# Fitting an antibody to a C1 family peptidase

A tryptophan sits on a strand of this actinomycete C1 family peptidase, in a site it shares with leucines, histidines and several loops. The binder is an antibody Fv. All structures and outcomes here are computed predictions, with nothing measured.

Target sequence: MKHDGVEDPLEEALAQLRPVILVVEVTDQFHWPNGDGIVAVPDVRATVGGYHAVTCVGAANHPVHGRLLLIKNSWGTEWGLGGYCWLPVDYLEGFAVQAAIIDVVSES

Starting binder: VH: EVQLQQSGTVLARPGASVKMSCEASGYTYTYYVMHWVKQRPGQGLEWIGAIYSLNDYTSYIQKFKGKAKLTAVTSTTSVYMELSSLTNEDSAVYYCTLGVFPTGETYWGQGTLVTVSA VL: EIVLTQSPVTLSVTPGDSVSLSCRASRDVDNYLHWFQQTSHESPRLLIKYASILASGIPSRFSGSGSGTDFTLSINSVETEDFGMYFCQQSNAKPYTFGGGTKLEIK

Computed backbone of the complex, before any changes:
């Protein structure tokens, strides 16, 4: 199921430099980002859908893969790019279940 | 324009250490990876390792673990590579390269020549 | 570690010829294959990124094609400044690796 509303509020939060917590389904592709740290979007949903919370801290455009989100994970520095990955927005459309904005400046 | 300036030629004796620098200018990116590449005379290119701007994490190929050490200076755009226990096999040109991820553009320094001789 | 094998090792041509250089990977690298040029006594420069995208400032006579394990760099109508070494490099897996290079030389 596509989460159209999640993408728009996420981009607004990142434009305001506010980190966003994402809860995503963990797939084989998420376990093994490539050498550039990019997670492939699965063609077919696997039946084993563990969920994991990660922090989205940025975004950028890739000339081939489109809009990517910079993700900080908690699985140590050997995962991805020193503990970070680039997650396609298309991954969110199929494999994200929720998002929450972290306001570190005004939380208080 | 993005430019990388490397430190000058090094003449060293076997067993010594050398520390070379790479300073980047002309960019405003917060996400970049500084790679280091070795080229022996008349030979191809060999990736040594990288240092990541977000957290100064370093990654090396196995051959260079313990041989090369990459560090960054947080108050500048300078990255350093130290090579230890030098041998004649370390004689080469060493390049720093800046990878601007995710666009895929890369920029190369002019190279640092290291010559190791008794 | 992914091995990249370039062929031919040397290619002798006359200016104006069109040429193709091959790079083959030992494992699938998807489109994470890049081409670099190194002319005499200079540092390498990026020609093609992600198999087929022309890098900034590179003349359109250069083009790249392929995906997976078989890649080609093409130069349409070689110019005198094109002679030198050409390297492929993959970024699909760490460690990043380079091909051994193809020398393009004047006949």
């Amino acid at each position: 199921m596509k989460h159209d509303g999640v993408e728009d509020p996420l981009e607004e939060a990142l434009a305001q430099l506010r980190p966003v917590i994402l809860v995503v389904e963990v797939t084989d592709q998420f376990h093994w980002p490539n050498g550039d740290g990019i997670v492939a979007v699965p063609d077919v949903r696997a039946t084993v859908g563990g969920y994991h919370a990660v922090t989205c801290v940025g975004a950028a455009n890739h000339p081939v893969h489109g809009r990517l989100l910079l993700i900080k994970n908690s699985w140590g520095t050997e995962w991805g790019l020193g503990g970070y990955c680039w997650l396609p927005v298309d991954y969110l459309e199929g494999f994200a279940v929720q998002a929450a904005i972290i306001d570190v400046v005004s939380e208080s | 324009e993005v430019q990388l300036q490397q430190s000058g030629t090094v003449l060293a004796r076997p067993g010594a250490s050398v520390k070379m620098s790479c300073e980047a200018s002309g960019y405003t990116y917060t996400y970049y990876v500084m790679h280091w590449v070795k080229q022996r005379p008349g030979q191809g290119l060999e990736w040594i390792g990288a240092i990541y701007s977000l957290n100064d994490y370093t990654s090396y190929i196995q051959k260079f673990k313990g041989k090369a050490k990459l560090t960054a200076v947080t108050s500048t755009t300078s990255v350093y590579m130290e090579l230890s226990s030098l041998t004649n096999e370390d004689s080469a040109v060493y390049y720093c390269t800046l990878g601007v991820f995710p666009t895929g553009e890369t920029y190369w320094g002019q190279g640092t020549l290291v010559t190791v001789s008794a | 570690e992914i091995v990249l094998t370039q062929s031919p090792v040397t290619l002798s041509v006359t200016p104006g010829d069109s040429v193709s250089l091959s790079c083959r990977a030992s494992r699938d690298v998807d489109n994470y294959l890049h081409w670099f040029q190194q002319t005499s006594h200079e540092s390498p420069r990026l020609l093609i990124k992600y198999a087929s995208i022309l890098a900034s400032g590179i003349p359109s006579r250069f083009s790249g094609s392929g995906s997976g394990t078989d890649f080609t760099l093409s130069i349409n109508s070689v110019e005198t400044e094109d002679f030198g070494m050409y390297f492929c490099q993959q970024s699909n897996a760490k460690p990043y690796t380079f091909g051994g290079g193809t020398k393009l030389e004047i006949k």

Numbering is sequential along each chain. Binder residues are marked HC (heavy chain) or LC (light chain), and unmarked residues belong to the target. Each variant is built on and compared with the baseline, the best design so far.

## Variant 1

Problem: HC Tyr52, in CDR-H2, rests against Leu81. What happens when HC Y52F removes its hydroxyl?

Solution: Predicted affinity is about the same, and the baseline stays. The phenylalanine still meets Leu81 and also touches Tyr84, suggesting that this nonpolar contact needs no hydroxyl.

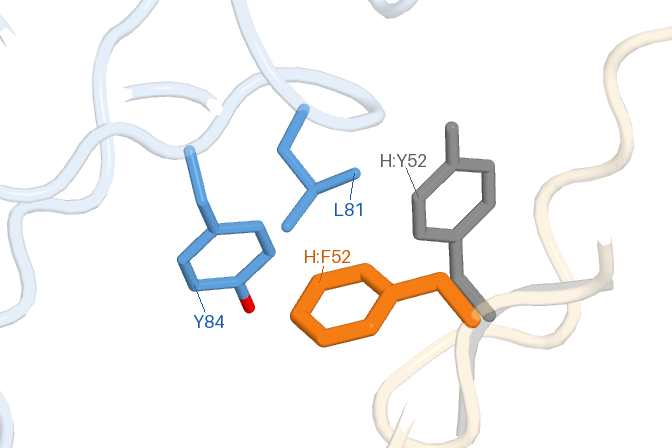
HC Y52F beside Leu81 and Tyr84, with the old side chain gray, the new one orange and target residues blue. The close-ups each come from a single predicted structure, whose polar contacts are dashed; a bond that most other predictions lack is treated as absent in the text.

## Variant 2

Problem: HC Tyr52 contacts Leu81, while LC Lys94, in CDR-L3, hydrogen-bonds to the Gly80 backbone. How does HC Y52W / LC K94L fare?

Solution: It ranks far worse and is dropped. No reliable binding pose emerges. Leucine cannot replace the lysine's hydrogen bond, a plausible cost, though the edits are not separated here.

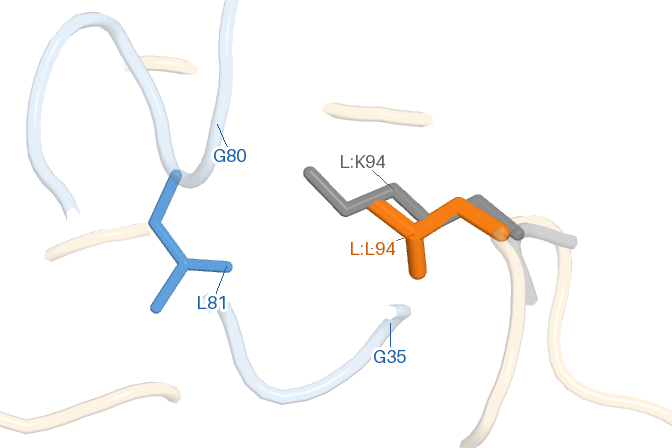
LC K94L with Gly35, Gly80 and Leu81.

## Variant 3

Problem: LC Ile53, in CDR-L2, touches Pro63, and HC Tyr52 touches Leu81. What does HC Y52W / LC I53L do?

Solution: The pair is predicted to strengthen binding and becomes the baseline. The tryptophan stays on Leu81, while the leucine reaches both Pro63 and Val64. Either may improve nonpolar packing. Since tryptophan is tolerated here, LC K94L is the likelier cause of variant 2's result.

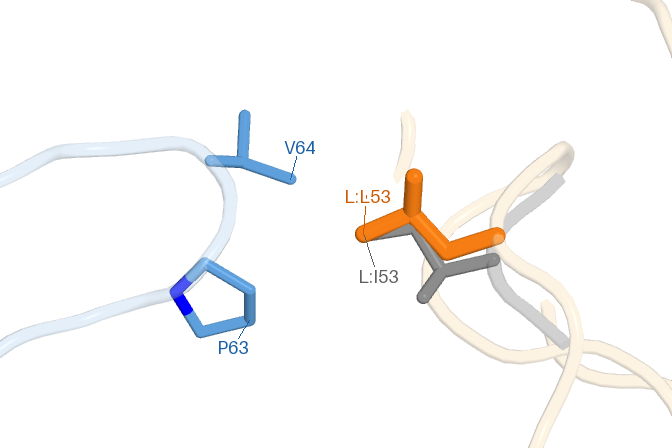
LC I53L with Pro63 and Val64.

## Variant 4

Problem: HC Pro102, in CDR-H3, lies against Ala60 and His62. What follows from the negative charge of HC P102E?

Solution: Predicted affinity hardly moves, so proline stays. The glutamate retains only the Ala60 contact, implying that neither the proline ring nor its contact with His62 is essential.

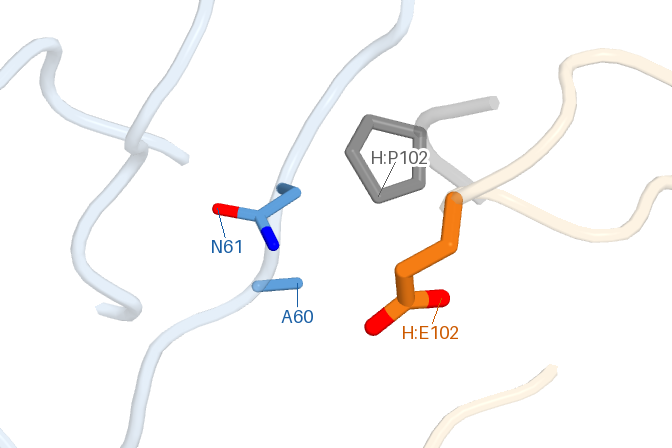
HC P102E with Ala60 and Asn61, the old binder overlaid on the new pose.

## Variant 5

Problem: HC Tyr57, in CDR-H2, contacts Thr77, Glu78 and Gly82, hydrogen-bonding to Glu78. LC Tyr50, in CDR-L2, covers His62, Pro63 and Val64, hydrogen-bonding to His62. How does HC Y57W / LC Y50T compare?

Solution: It is expected to reduce affinity and is set aside. The tryptophan trades Glu78 for Leu81 and a hydrogen bond to the Thr77 backbone, while the threonine reaches only Val64. LC Asn31 gains a hydrogen bond to His65, and LC Asn92 loses one to Asn34. Reduced coverage of the His62 loop may be responsible, but neither edit is isolated.

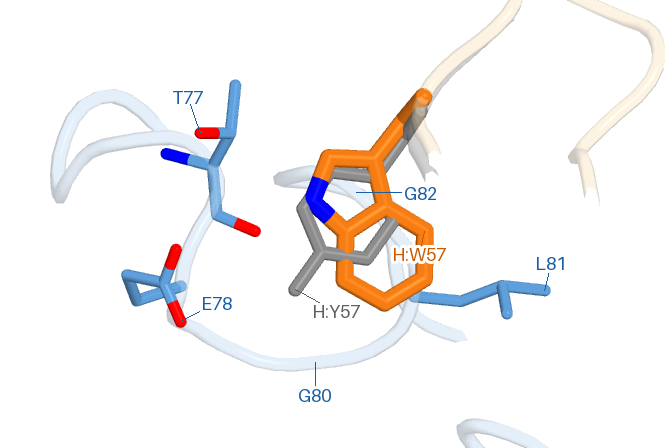
HC Y57W with Thr77, Glu78, Leu81 and Gly82.

## Variant 6

Problem: HC Tyr31, in CDR-H1, sits against Leu70 and Trp86, and HC Pro102 against Ala60 and His62. What is the effect of HC Y31K / HC P102K?

Solution: Binding is predicted to weaken sharply, and the baseline stands. The complex has no dependable pose. Positive charges probably suit this largely hydrophobic patch poorly, though either lysine could be responsible.

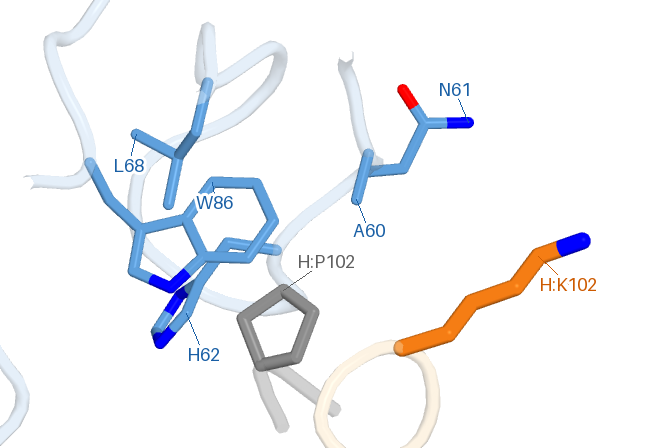
HC P102K with Ala60, His62 and Trp86, the variant overlaid on the earlier design's pose.

## Variant 7

Problem: LC Tyr50 spans His62, Pro63 and Val64 and hydrogen-bonds to His62. What does LC Y50V do alone?

Solution: Predicted affinity is much lower, so tyrosine stays. Valine still touches His62 and Val64 but loses Pro63 and the hydrogen bond. A short, branched side chain probably cannot cover this loop as a broad ring does.

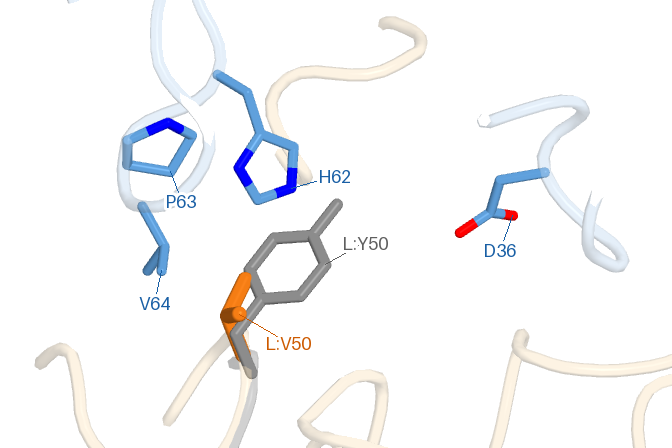
LC Y50V with His62, Pro63 and Val64.

## Variant 8

Problem: HC Phe101, in CDR-H3, presses against Asp36 and Trp86. How does HC F101G fare?

Solution: It is expected to hurt severely and is discarded. Glycine makes no lasting target contact. HC Pro102 now touches Trp86, and LC Asn92 loses its hydrogen bond to Asn34. Removing the side chain likely leaves a gap beside Trp86 and loosens the antibody loop.

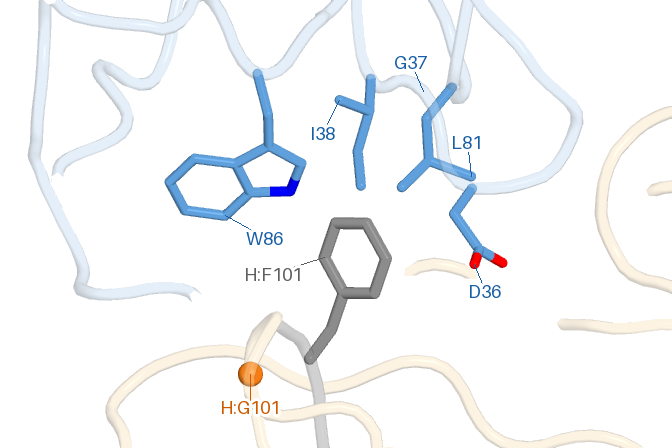
HC F101G with Asp36, Ile38 and Trp86.

## Variant 9

Problem: HC Asn55, in CDR-H2, hydrogen-bonds to the Gly82 backbone. LC Tyr32, in CDR-L1, contacts Asn34, Ile38 and His65, hydrogen-bonding to the last. What happens with HC N55I / LC Y32N?

Solution: The variant ranks far worse and is not kept. Its pose is uncertain. Isoleucine's side chain cannot hydrogen-bond, and asparagine lacks tyrosine's broad surface, so either loss could matter.

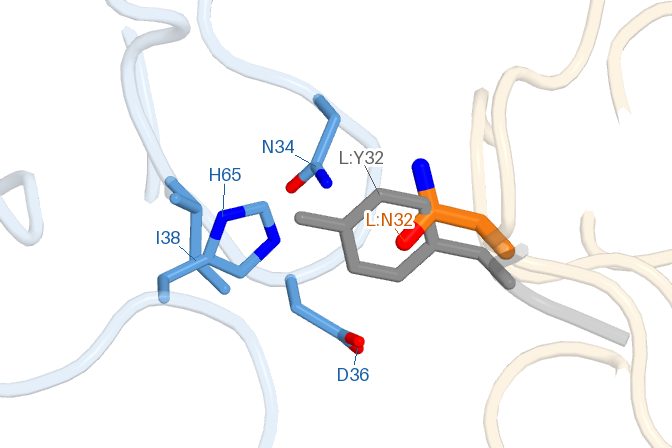
LC Y32N with Asn34, Ile38 and His65.

## Variant 10

Problem: HC Tyr31 meets Leu70 and Trp86, while LC Tyr32 meets Asn34, Ile38 and His65. What comes of making both aliphatic with HC Y31V / LC Y32L?

Solution: Predicted affinity is far lower, leaving the baseline unchanged. No convincing pose is found. Hydrophobicity alone seems insufficient at one or both positions, perhaps because the rings provide reach and LC Tyr32 also bonds to His65.

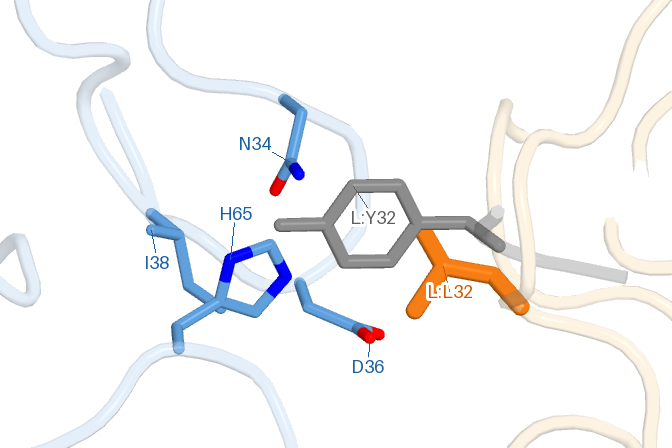
LC Y32L with Asn34, Ile38 and His65.

## Variant 11

Problem: HC Phe101 contacts Asp36 and Trp86. LC Tyr32 contacts Asn34 and Ile38 and hydrogen-bonds to His65. How does HC F101I / LC Y32W compare?

Solution: It is predicted to weaken binding and is passed over. Both replacements keep their packing partners, but the His65 hydrogen bond disappears. In CDR-L3, LC Ser91 shifts a backbone hydrogen bond from Asp36 to Asn34, LC Tyr96 gains one to the Asp36 backbone, and LC Asn92 loses its bond to Asn34. This disturbed polar network may explain the result, though either edit could contribute.

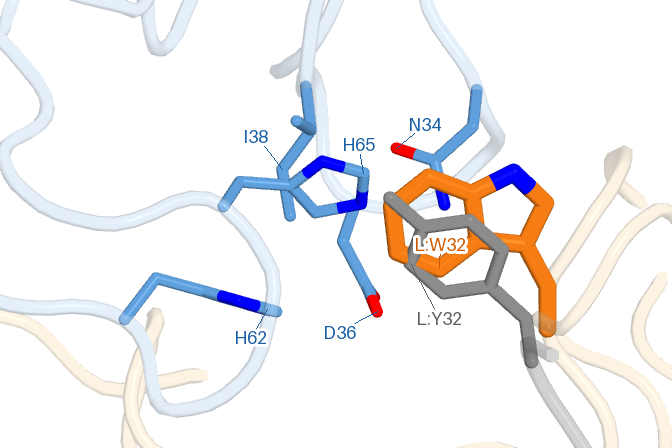
LC Y32W with Asn34, Asp36, Ile38 and His65.

## Variant 12

Problem: HC Val33, in CDR-H1, has no persistent contact with the target. What does the smaller, polar side chain of HC V33S do?

Solution: It is expected to enhance affinity and joins the baseline. Serine makes no persistent contact either, and HC Tyr57 loses its hydrogen bond to Glu78. The contacts do not explain the gain.

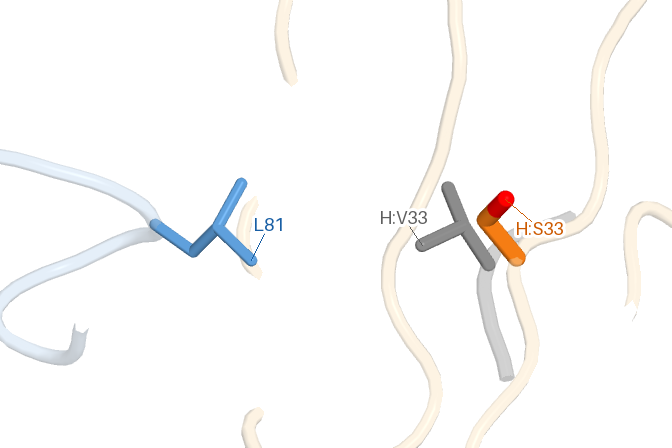
HC V33S with Leu81.

## Variant 13

Problem: LC Ala93, in CDR-L3, only grazes Gly35. What happens when LC A93N adds an amide?

Solution: The variant ranks about level, and alanine remains. Asparagine likewise just brushes Gly35, so the amide apparently finds no useful partner.

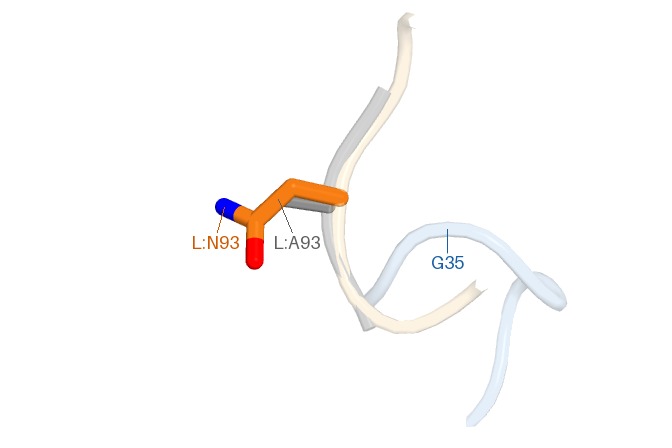
LC A93N with Gly35.

## Variant 14

Problem: HC Leu54, in CDR-H2, touches Tyr84. HC Phe101 now contacts Ile38, His62, Leu68 and Trp86. How does HC L54I / HC F101L fare?

Solution: Predicted affinity is higher, and both edits enter the baseline. The isoleucine reaches Leu70 and Leu81 as well as Tyr84, while the leucine keeps His62 and Trp86. HC Tyr31 picks up Ala60, and HC Pro102 loses Ala60, Asn61 and His62. A better hydrophobic fit is plausible, but neither edit can be credited alone.

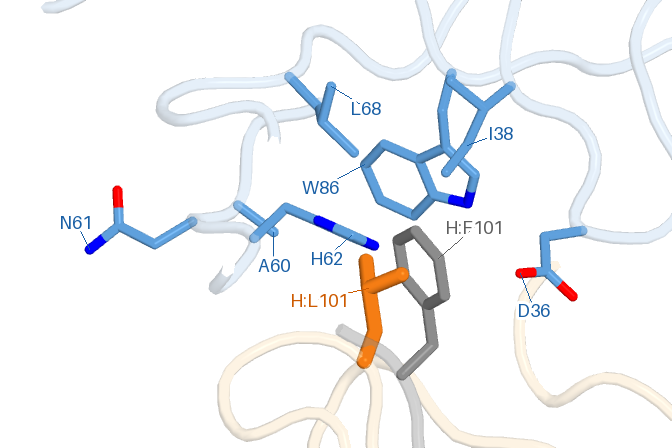
HC F101L with Ile38, His62, Leu68 and Trp86.

## Variant 15

Problem: LC Tyr50 still covers His62, Pro63 and Val64 and hydrogen-bonds to His62. What does removing its hydroxyl with LC Y50F do?

Solution: Predicted affinity is essentially unchanged, so tyrosine is retained. Phenylalanine keeps the same packing without the hydrogen bond. Together with the valine result, this suggests that the ring matters more than the hydroxyl.

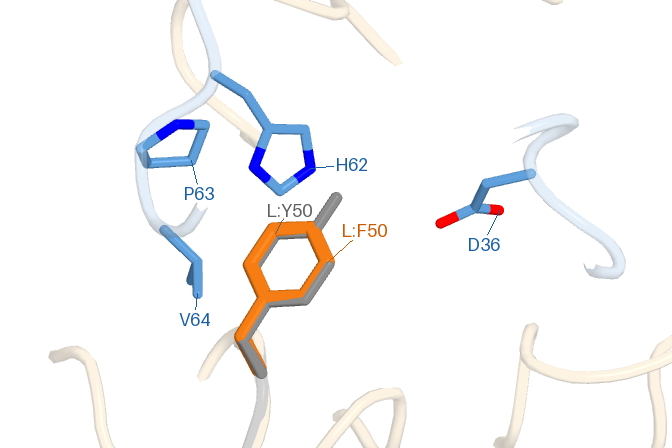
LC Y50F with His62, Pro63 and Val64.

## The final design and what the target wants

Variant 14 is the best overall, carrying HC V33S / HC Y52W / HC L54I / HC F101L / LC I53L. It ranks far better than the start, and its interface is predicted with confidence.

Final binder: VH: EVQLQQSGTVLARPGASVKMSCEASGYTYTYYSMHWVKQRPGQGLEWIGAIWSINDYTSYIQKFKGKAKLTAVTSTTSVYMELSSLTNEDSAVYYCTLGVLPTGETYWGQGTLVTVSA VL: EIVLTQSPVTLSVTPGDSVSLSCRASRDVDNYLHWFQQTSHESPRLLIKYASLLASGIPSRFSGSGSGTDFTLSINSVETEDFGMYFCQQSNAKPYTFGGGTKLEIK

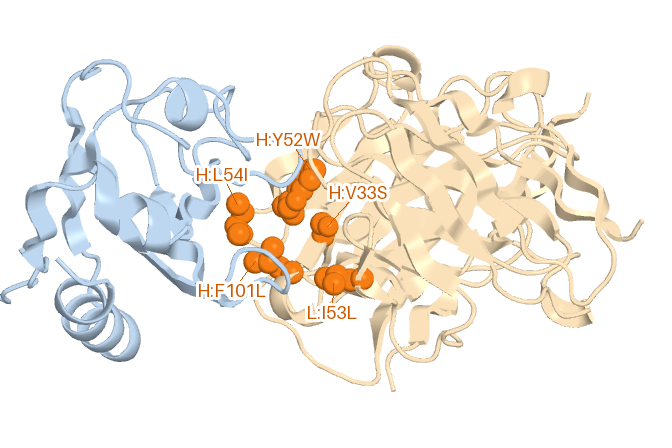
The final complex, with the target pale blue, the binder pale orange and side chains that differ from the start as orange spheres.

The predictions favor hydrophobic coverage from the heavy chain: HC Tyr31 and HC Leu101 against Trp86, an aromatic at HC 52 against Leu81, and HC Ile54 among Leu70, Leu81 and Tyr84. They also favor serine over valine at HC 33, for unclear reasons.

On the light chain, they favor an aromatic ring at LC 50 across His62, Pro63 and Val64, with LC Leu53 alongside. The best model also keeps hydrogen bonds from LC Tyr32 to His65, from LC Ser91, LC Asn92 and LC Tyr96 to the Asn34–Asp36 loop, and from LC Lys94 and HC Asn55 to the backbones of Gly80 and Gly82, respectively.

The predictions argue most clearly against glycine at HC 101 and valine at LC 50. They also discourage replacing HC Tyr31, HC Asn55, LC Tyr32 or LC Lys94, although that evidence comes only from paired edits.